# A nanobody against an MmcQ/YjbR family protein

The nanobody covered a surface of loops and strands on its target, an MmcQ/YjbR family DNA-binding protein from Porphyromonadaceae. A largely hydrophobic patch lay beside a loop rich in basic and polar side chains. The binder's CDR3 spanned both, while CDR1 met the basic side.

Target sequence: MDLETLRSYSLSLPHATEEMPFGEDILVCKVAGKIFIVIWLGEGEPSISLKCDPDYAEELRDRYEGIQPGYHLNKRHWNSVYVDQLPDPLVTKLIRHSWNRVIAGLSRRRRMELQLEPLPE

Starting nanobody: QVQLQESGGGLVQAGGSLRLSCAASGRTDELGAMGWFRQAPGKEREFVAAIRLSDGSTKYVDSVKGRFTISRDNSKNTVYLEMNSLKPEDTAVYYCGATPFELGPSVSPSFFEYWGQGTQVTVSS

This is the structural model for those sequences.
């Protein structure tokens, strides 16, 4: 799954926005001011960072070499995902899971204001 | 959700000292780092100092190195900014911020997800 497809899919999720806080190296997508995907744009193997339920994250890391503890992120709640090592349907499922984890952490008022509902995974 | 509450701001003479505190509450186990930013009138919010919660590593903007110290308590839920040798150019609203990131080569406010309400620091000559 290439960079433009990852970017386009992430931005298709409700209220998703993007930022490039370090110029050309990192693309960050947010919902309600919270990060749900980091896309690493540098040289080397393509990767993204995704928020994940801690127990599910451990299961994924055990099952897939392409899923590792989050690079430069909280290791309990974030994975690094090497997208070329994984089926595209799994990658998009994990993007939706990350978005769902982020909105679950918002206040009830904030979710109602933005009409945010969990996505099917 | 993480809530951040700053305290310790005030008015001080140039050359003086202040200690800022930031208490984090809520789902703090999702955090990788906490830090301090400041915003002077008419300027953008700028990085001051940050601490990685896993190991206590610190980063500072060059203009405060040797004068400011960031630290944390044993719970990792409260961080402090000791500000010494204060100058009039340090006058700003100081914001506590928190992020899932574990401090990279640079620190951007775009990586910070939670912010306190800010505390005013005024340094008079």
């Amino acid at each position: 799954m290439d960079l433009e497809t990852l970017r386009s899919y992430s931005l298709s999720l409700p209220h998703a926005t993007e930022e490039m806080p370090f110029g050309e190296d990192i693309l960050v997508c947010k919902v309600a001011g919270k990060i749900f995907i980091v896309i690493w744009l540098g040289e080397g193997e393509p990767s993204i960072s995704l928020k994940c339920d801690p127990d599910y994250a451990e299961e994924l890391r055990d099952r897939y070499e392409g899923i590792q503890p989050g690079y430069h992120l909280n290791k309990r709640h974030w994975n690094s995902v090497y997208v070329d090592q994984l089926p595209d349907p799994l990658v998009t499922k994990l993007i939706r899971h990350s978005w769902n984890r982020v909105i679950a952490g918002l206040s009830r008022r904030r979710r109602m204001e933005l009409q945010l509902e969990p996505l099917p995974e | 959700q993480v809530q951040l509450q700053e305290s310790g701001g005030g008015l001080v003479q140039a050359g003086g000292s202040l200690r800022l505190s930031c208490a984090a509450s809520g789902r703090t186990d999702e955090l990788g780092a906490m830090g301090w930013f400041r915003q002077a009138p008419g300027k953008e919010r700028e990085f001051v100092a940050a601490i990685r919660l896993s190991d206590g590593s610190t980063k500072y903007v060059d203009s405060v190195k040797g004068r400011f110290t960031i630290s944390r308590d044993n719970s990792k839920n409260t961080v402090y900014l000791e500000m010494n040798s204060l100058k009039p150019e340090d006058t700003a609203v100081y914001y506590c911020g928190a992020t899932p990131f574990e401090l990279g080569p640079s620190v951007s406010p775009s990586f910070f997800e939670y912010w306190g309400q800010g505390t005013q620091v005024t340094v008079s000559s």

Every structure and binding effect described here was predicted by computation, not measured. Each round made replacements in the baseline, the best binder up to that point. Residues are numbered sequentially along each chain, not by an antibody scheme.

## Round 1: arginine 27 to glutamine, leucine 103 to asparagine

With Gln27 and Asn103 introduced, the predicted verdict for binding was no real change. In CDR1, Gln27 removed a positive charge near the target's Arg101. In CDR3, Asn103 hydrogen-bonded to target His72, which leucine had only grazed, but binder Asp-free contacts elsewhere shifted, with Glu113 losing a hydrogen bond to target Lys34. Neither replacement was kept.

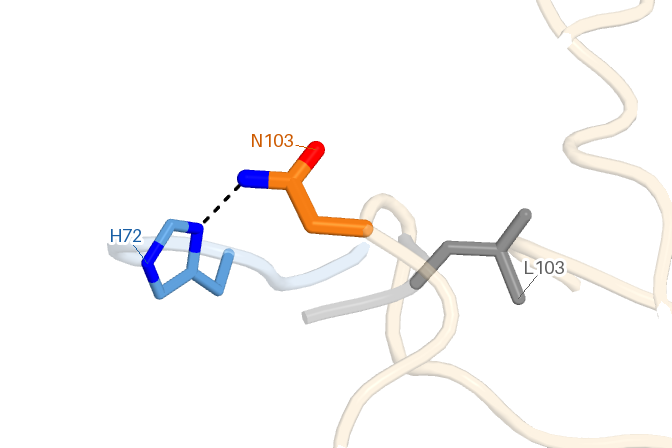
Leucine 103 to asparagine beside His72, with the old side chain gray, the new one orange and the target blue. Only one of the repeated predictions is pictured each time, with dashes for its possible hydrogen bonds; some don't hold up in repeat predictions, and the text doesn't count them.

## Round 2: arginine 27 to aspartate

After this replacement, the binder was predicted to hold on about as tightly as the baseline, which stayed in place. Asp27 made no lasting contact, so the original arginine's proximity to target Arg101 probably cost little.

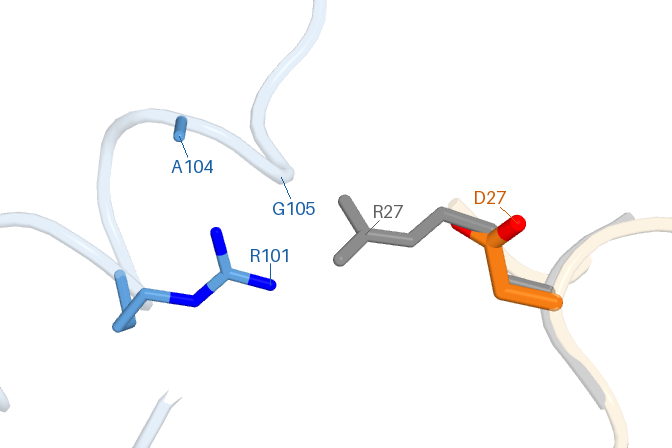
Arginine 27 to aspartate, with target Arg101, Ala104 and Gly105.

## Round 3: glutamate 30 to arginine

Carrying Arg30, the nanobody was predicted to be a weaker binder and was set aside. Glu30 in CDR1 had formed a salt bridge with target Lys51. Arginine still lay against target His77 but brought positive charge near Lys51 and Arg101, likely turning attraction into repulsion.

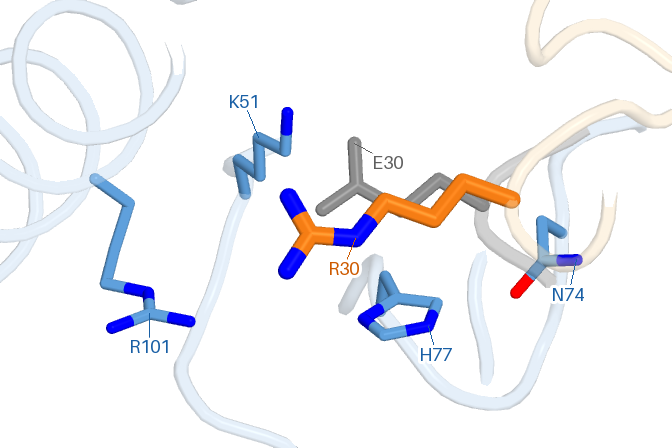
Glutamate 30 to arginine, with target Lys51, His77 and Arg101.

## Round 4: phenylalanine 111 to leucine

The Leu111 variant's modelled grip was tighter than before, and it became the baseline. In CDR3, phenylalanine had touched the target's Pro21, Phe22, Ile26 and Val28, whereas leucine kept only Pro21 and Phe22. The smaller side chain may have fitted more comfortably, but the contacts did not explain the gain.

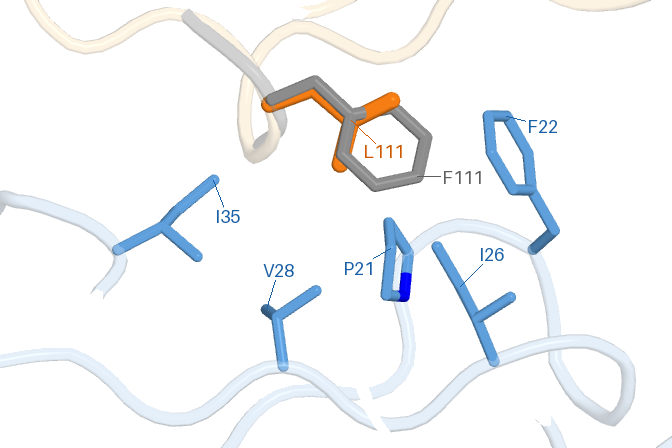
Phenylalanine 111 to leucine, with target Pro21, Phe22, Ile26 and Val28.

## Round 5: leucine 111 to aspartate

With Asp111 introduced, the computed verdict was severe impairment, so leucine stayed. Aspartate still touched target Phe22 but lost Pro21, and the binder's Ser106 and Ser108 came away from Phe22. Burying a charge against this hydrophobic patch was probably costly.

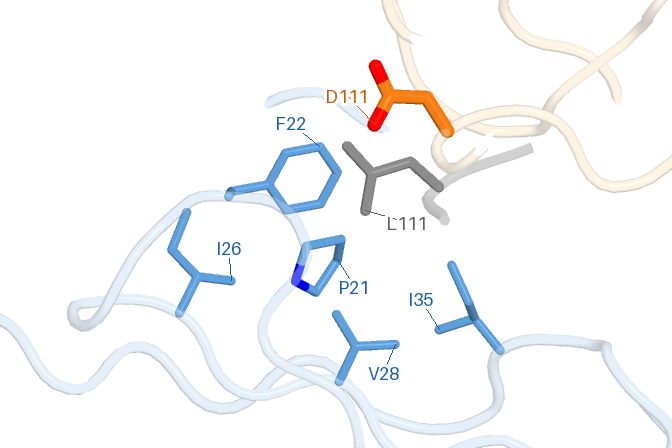
Leucine 111 to aspartate, with target Pro21, Phe22, Ile26 and Val28.

## Round 6: glutamate 102 to proline, leucine 103 to isoleucine

After these CDR3 replacements, the binder was expected to hold on far more loosely, and both were dropped. Proline, which has neither a backbone NH nor a charge, lost glutamate's backbone hydrogen bond with target His72 and its salt bridge with Lys75. CDR1's salt bridges also disappeared. Position 103 had no stable contact before or after, making proline the likelier cause, though it was not tested alone.

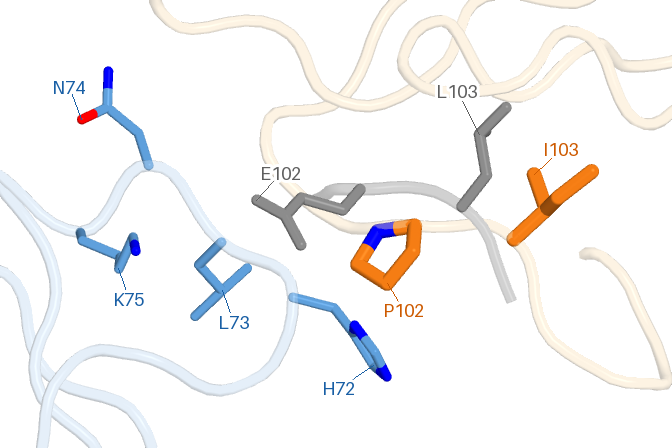
Glutamate 102 to proline and leucine 103 to isoleucine, with target His72 through Lys75.

## Round 7: glycine 32 to aspartate

Carrying Asp32, the nanobody was a far weaker binder in the prediction, and glycine was retained. This CDR1 glycine had just brushed target Asn74, and aspartate found no steady partner. The contacts left so large a loss unexplained.

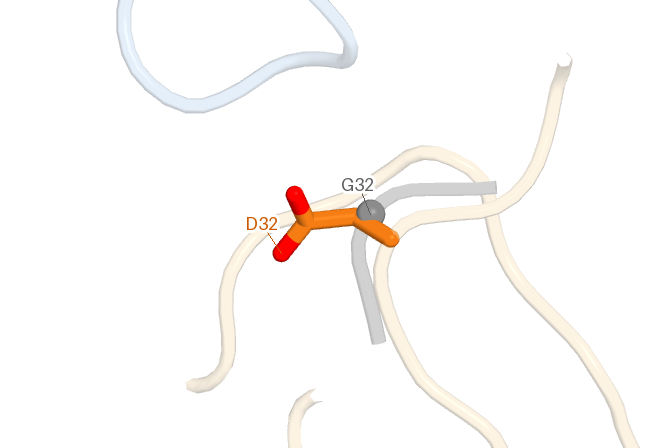
Glycine 32 to aspartate, with no target residue near enough to draw.

## Round 8: aspartate 29 to asparagine, glutamate 30 to aspartate

This variant's predicted grip was looser than before, and it was not kept. Asn29 preserved a backbone hydrogen bond to target Asn74 but lost the salt bridge with Arg76 and its contacts with His77. Asp30 still paired with target Lys51, which suggested, without isolating it, that the lost charge at 29 mattered more.

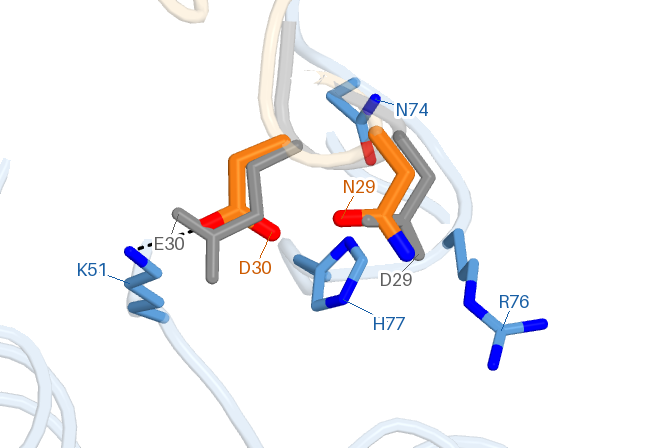
Aspartate 29 to asparagine and glutamate 30 to aspartate, with target Lys51, Arg76 and His77.

## Round 9: serine 106 to arginine

With Arg106 introduced, the predicted verdict was improvement, and it joined Leu111 in the baseline. Like serine, this CDR3 arginine rested on target Phe22, but it also formed salt bridges with Glu24 and Asp25. Its length and charge apparently suited the acidic rim of the hydrophobic patch.

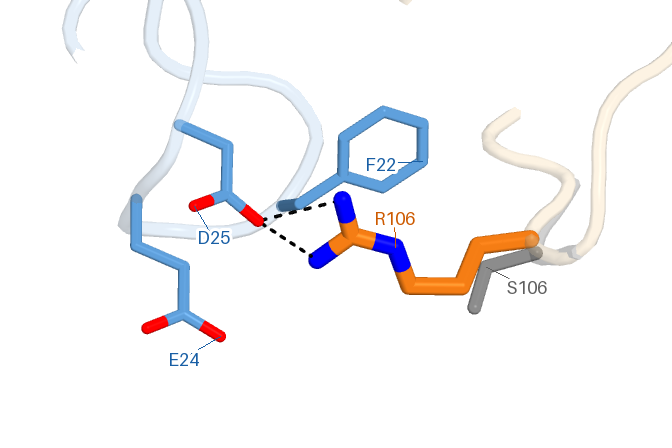
Serine 106 to arginine, with target Phe22, Glu24 and Asp25.

## Round 10: phenylalanine 101 to leucine, serine 110 to arginine

After these CDR3 replacements, the modelled binder held on far more loosely, and the baseline stood. Leu101 kept target Leu73 but no longer reached Ile35 or Val38. Arg110 lay against target Glu19 without serine's hydrogen bond to it. Either lost hydrophobic packing or added bulk at 110 could have been responsible.

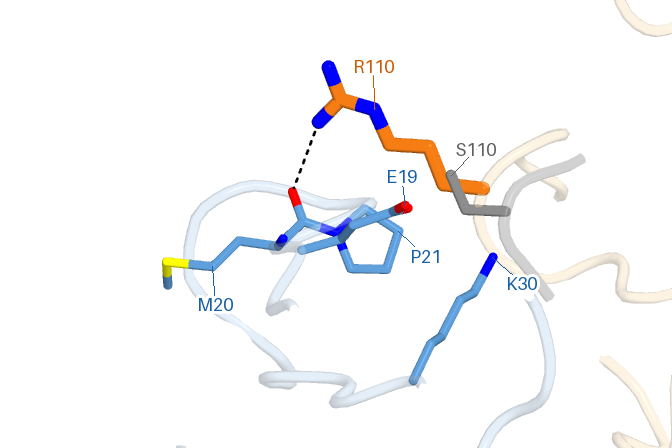
Serine 110 to arginine, with target Glu19, Pro21 and Lys30.

## Round 11: glutamate 102 to aspartate

Carrying Asp102, the nanobody was predicted to bind much like the baseline, so glutamate stayed. The shorter acid lost touch with target Leu73 but preserved the backbone bond with His72 and the salt bridge with Lys75. These seemed to matter more than length.

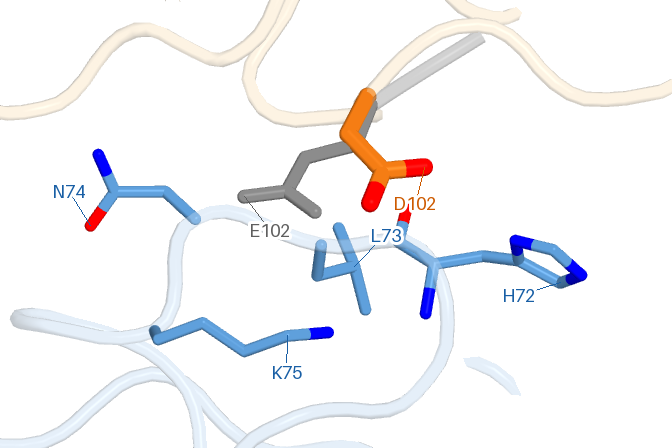
Glutamate 102 to aspartate, with target His72 through Lys75.

## Round 12: proline 100 to threonine, tyrosine 114 to isoleucine

This variant's computed grip was far looser, and it was discarded. Thr100 kept the backbone bond with target Asn74 and added a hydrogen bond to Trp78, but lost proline's packing against Leu73. Ile114 scarcely reached target Lys34, where tyrosine had rested. Proline may also have stiffened CDR3, but the replacements' effects could not be separated.

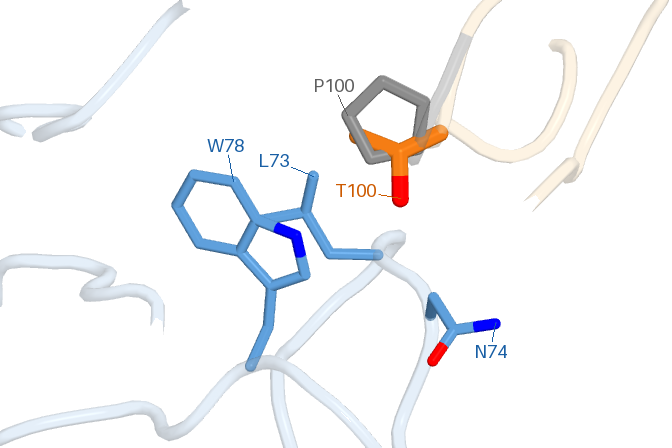
Proline 100 to threonine, with target Leu73, Asn74 and Trp78.

## Round 13: leucine 31 to phenylalanine, glutamate 113 to aspartate

When Phe31 and Asp113 were introduced, predicted binding improved, and both entered the baseline. Phe31 in CDR1 kept the backbone hydrogen bond to target Asn74, while Asp113 in CDR3 repeated glutamate's contacts with target Lys34 and Ile35. These unchanged contacts did not explain the gain, and neither replacement could be credited alone.

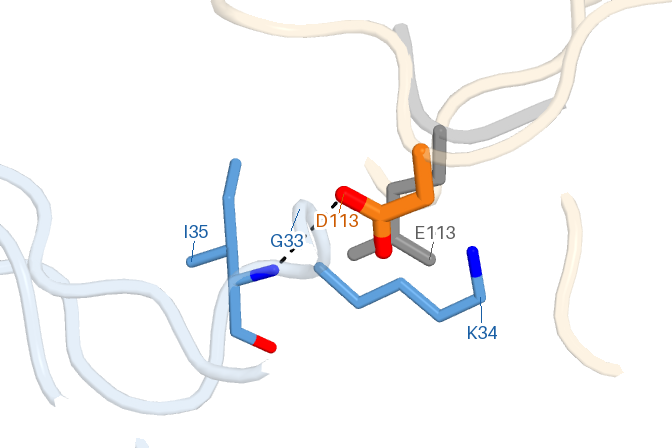
Glutamate 113 to aspartate, with target Gly33, Lys34 and Ile35.

## Round 14: glutamate 102 to phenylalanine, phenylalanine 112 to glutamine

After these replacements, the binder was predicted to hold on more loosely, and neither was kept. Phe102 retained the backbone bond and lay along target His72 through Lys75, but gave up the Lys75 salt bridge. CDR3 position 112 remained at the fringe of the interface. Extra packing perhaps could not replace the charge, although Gln112 may have contributed.

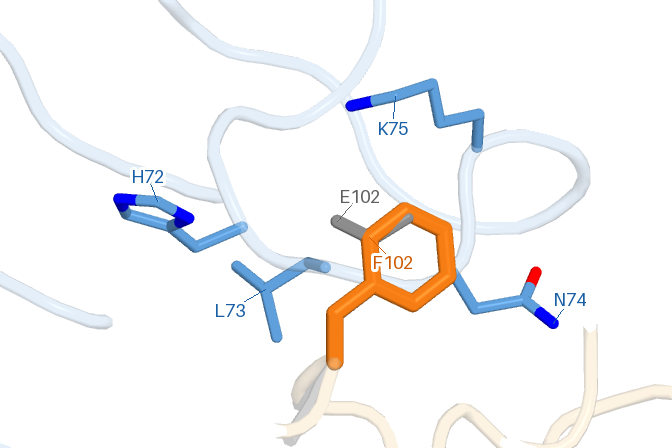
Glutamate 102 to phenylalanine, with target His72 through Lys75.

## Round 15: glutamate 30 to asparagine, serine 108 to arginine

Carrying Asn30 and Arg108, the nanobody was expected to be a weaker binder, leaving the baseline unchanged. Asn30 lost the salt bridge with target Lys51, and Arg108 in CDR3 lost serine's hydrogen bond to the backbone of target Pro21. Either could have mattered, though the first echoed round 3.

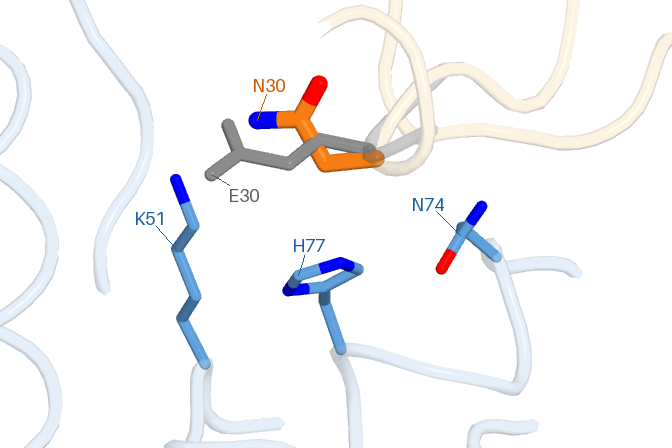
Glutamate 30 to asparagine, with target Lys51, Asn74 and His77.

## Round 16: glycine 32 to isoleucine

The Ile32 variant's predicted grip was about the same as before, and it was not adopted. Isoleucine settled against target Asn74, which glycine had hardly reached, while binder Phe31 lost its hydrogen bond there. Since bulk was tolerated, aspartate's earlier penalty probably reflected charge or polarity.

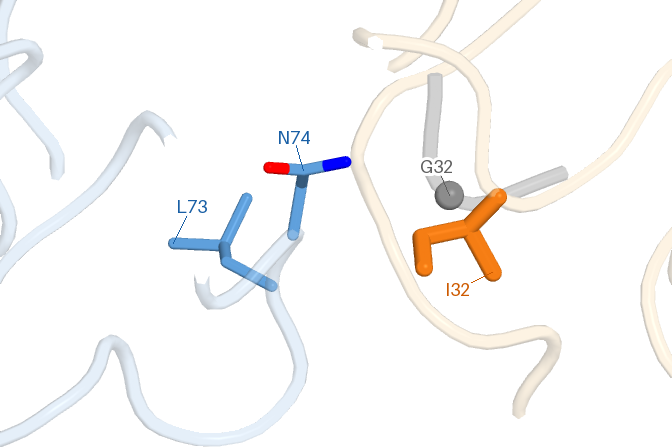
Glycine 32 to isoleucine, with target Leu73 and Asn74.

## The final design and what the target favored

The best design came from round 13 and was predicted to bind far better than the start. It combined leucine 31 to phenylalanine, serine 106 to arginine, phenylalanine 111 to leucine and glutamate 113 to aspartate.

Final nanobody: QVQLQESGGGLVQAGGSLRLSCAASGRTDEFGAMGWFRQAPGKEREFVAAIRLSDGSTKYVDSVKGRFTISRDNSKNTVYLEMNSLKPEDTAVYYCGATPFELGPRVSPSLFDYWGQGTQVTVSS

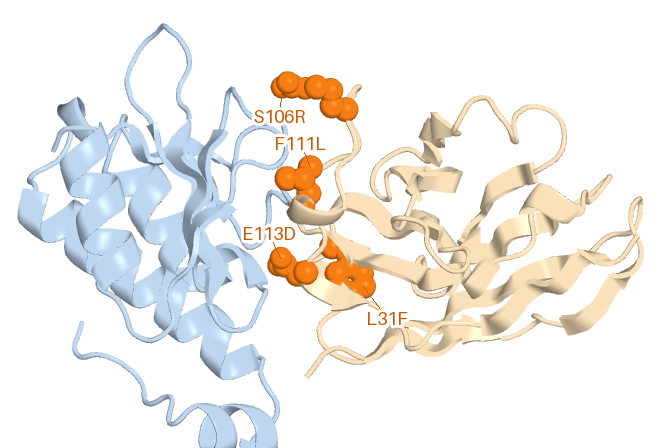
The final complex, with the target pale blue, the binder pale orange and side chains that differ from the start as orange spheres.

The predictions favored matched charges: acids at binder positions 29, 30 and 102, facing target Arg76, Lys51 and Lys75 respectively, and arginine at 106, facing target Glu24 and Asp25. Either acid served at 102, where the backbone bond to target His72 also appeared worth preserving.

On the hydrophobic surface, they favored leucine at binder position 111 and keeping Pro100 and Phe101, with Ser108, Ser110 and Tyr114 alongside, though these retained residues were only replaced in pairs. Phe31 and Asp113 were likewise supported only together, while position 27 was tolerant. The predictions argued against aspartate at 32 or 111, arginine at 30 and, less certainly, proline at 102.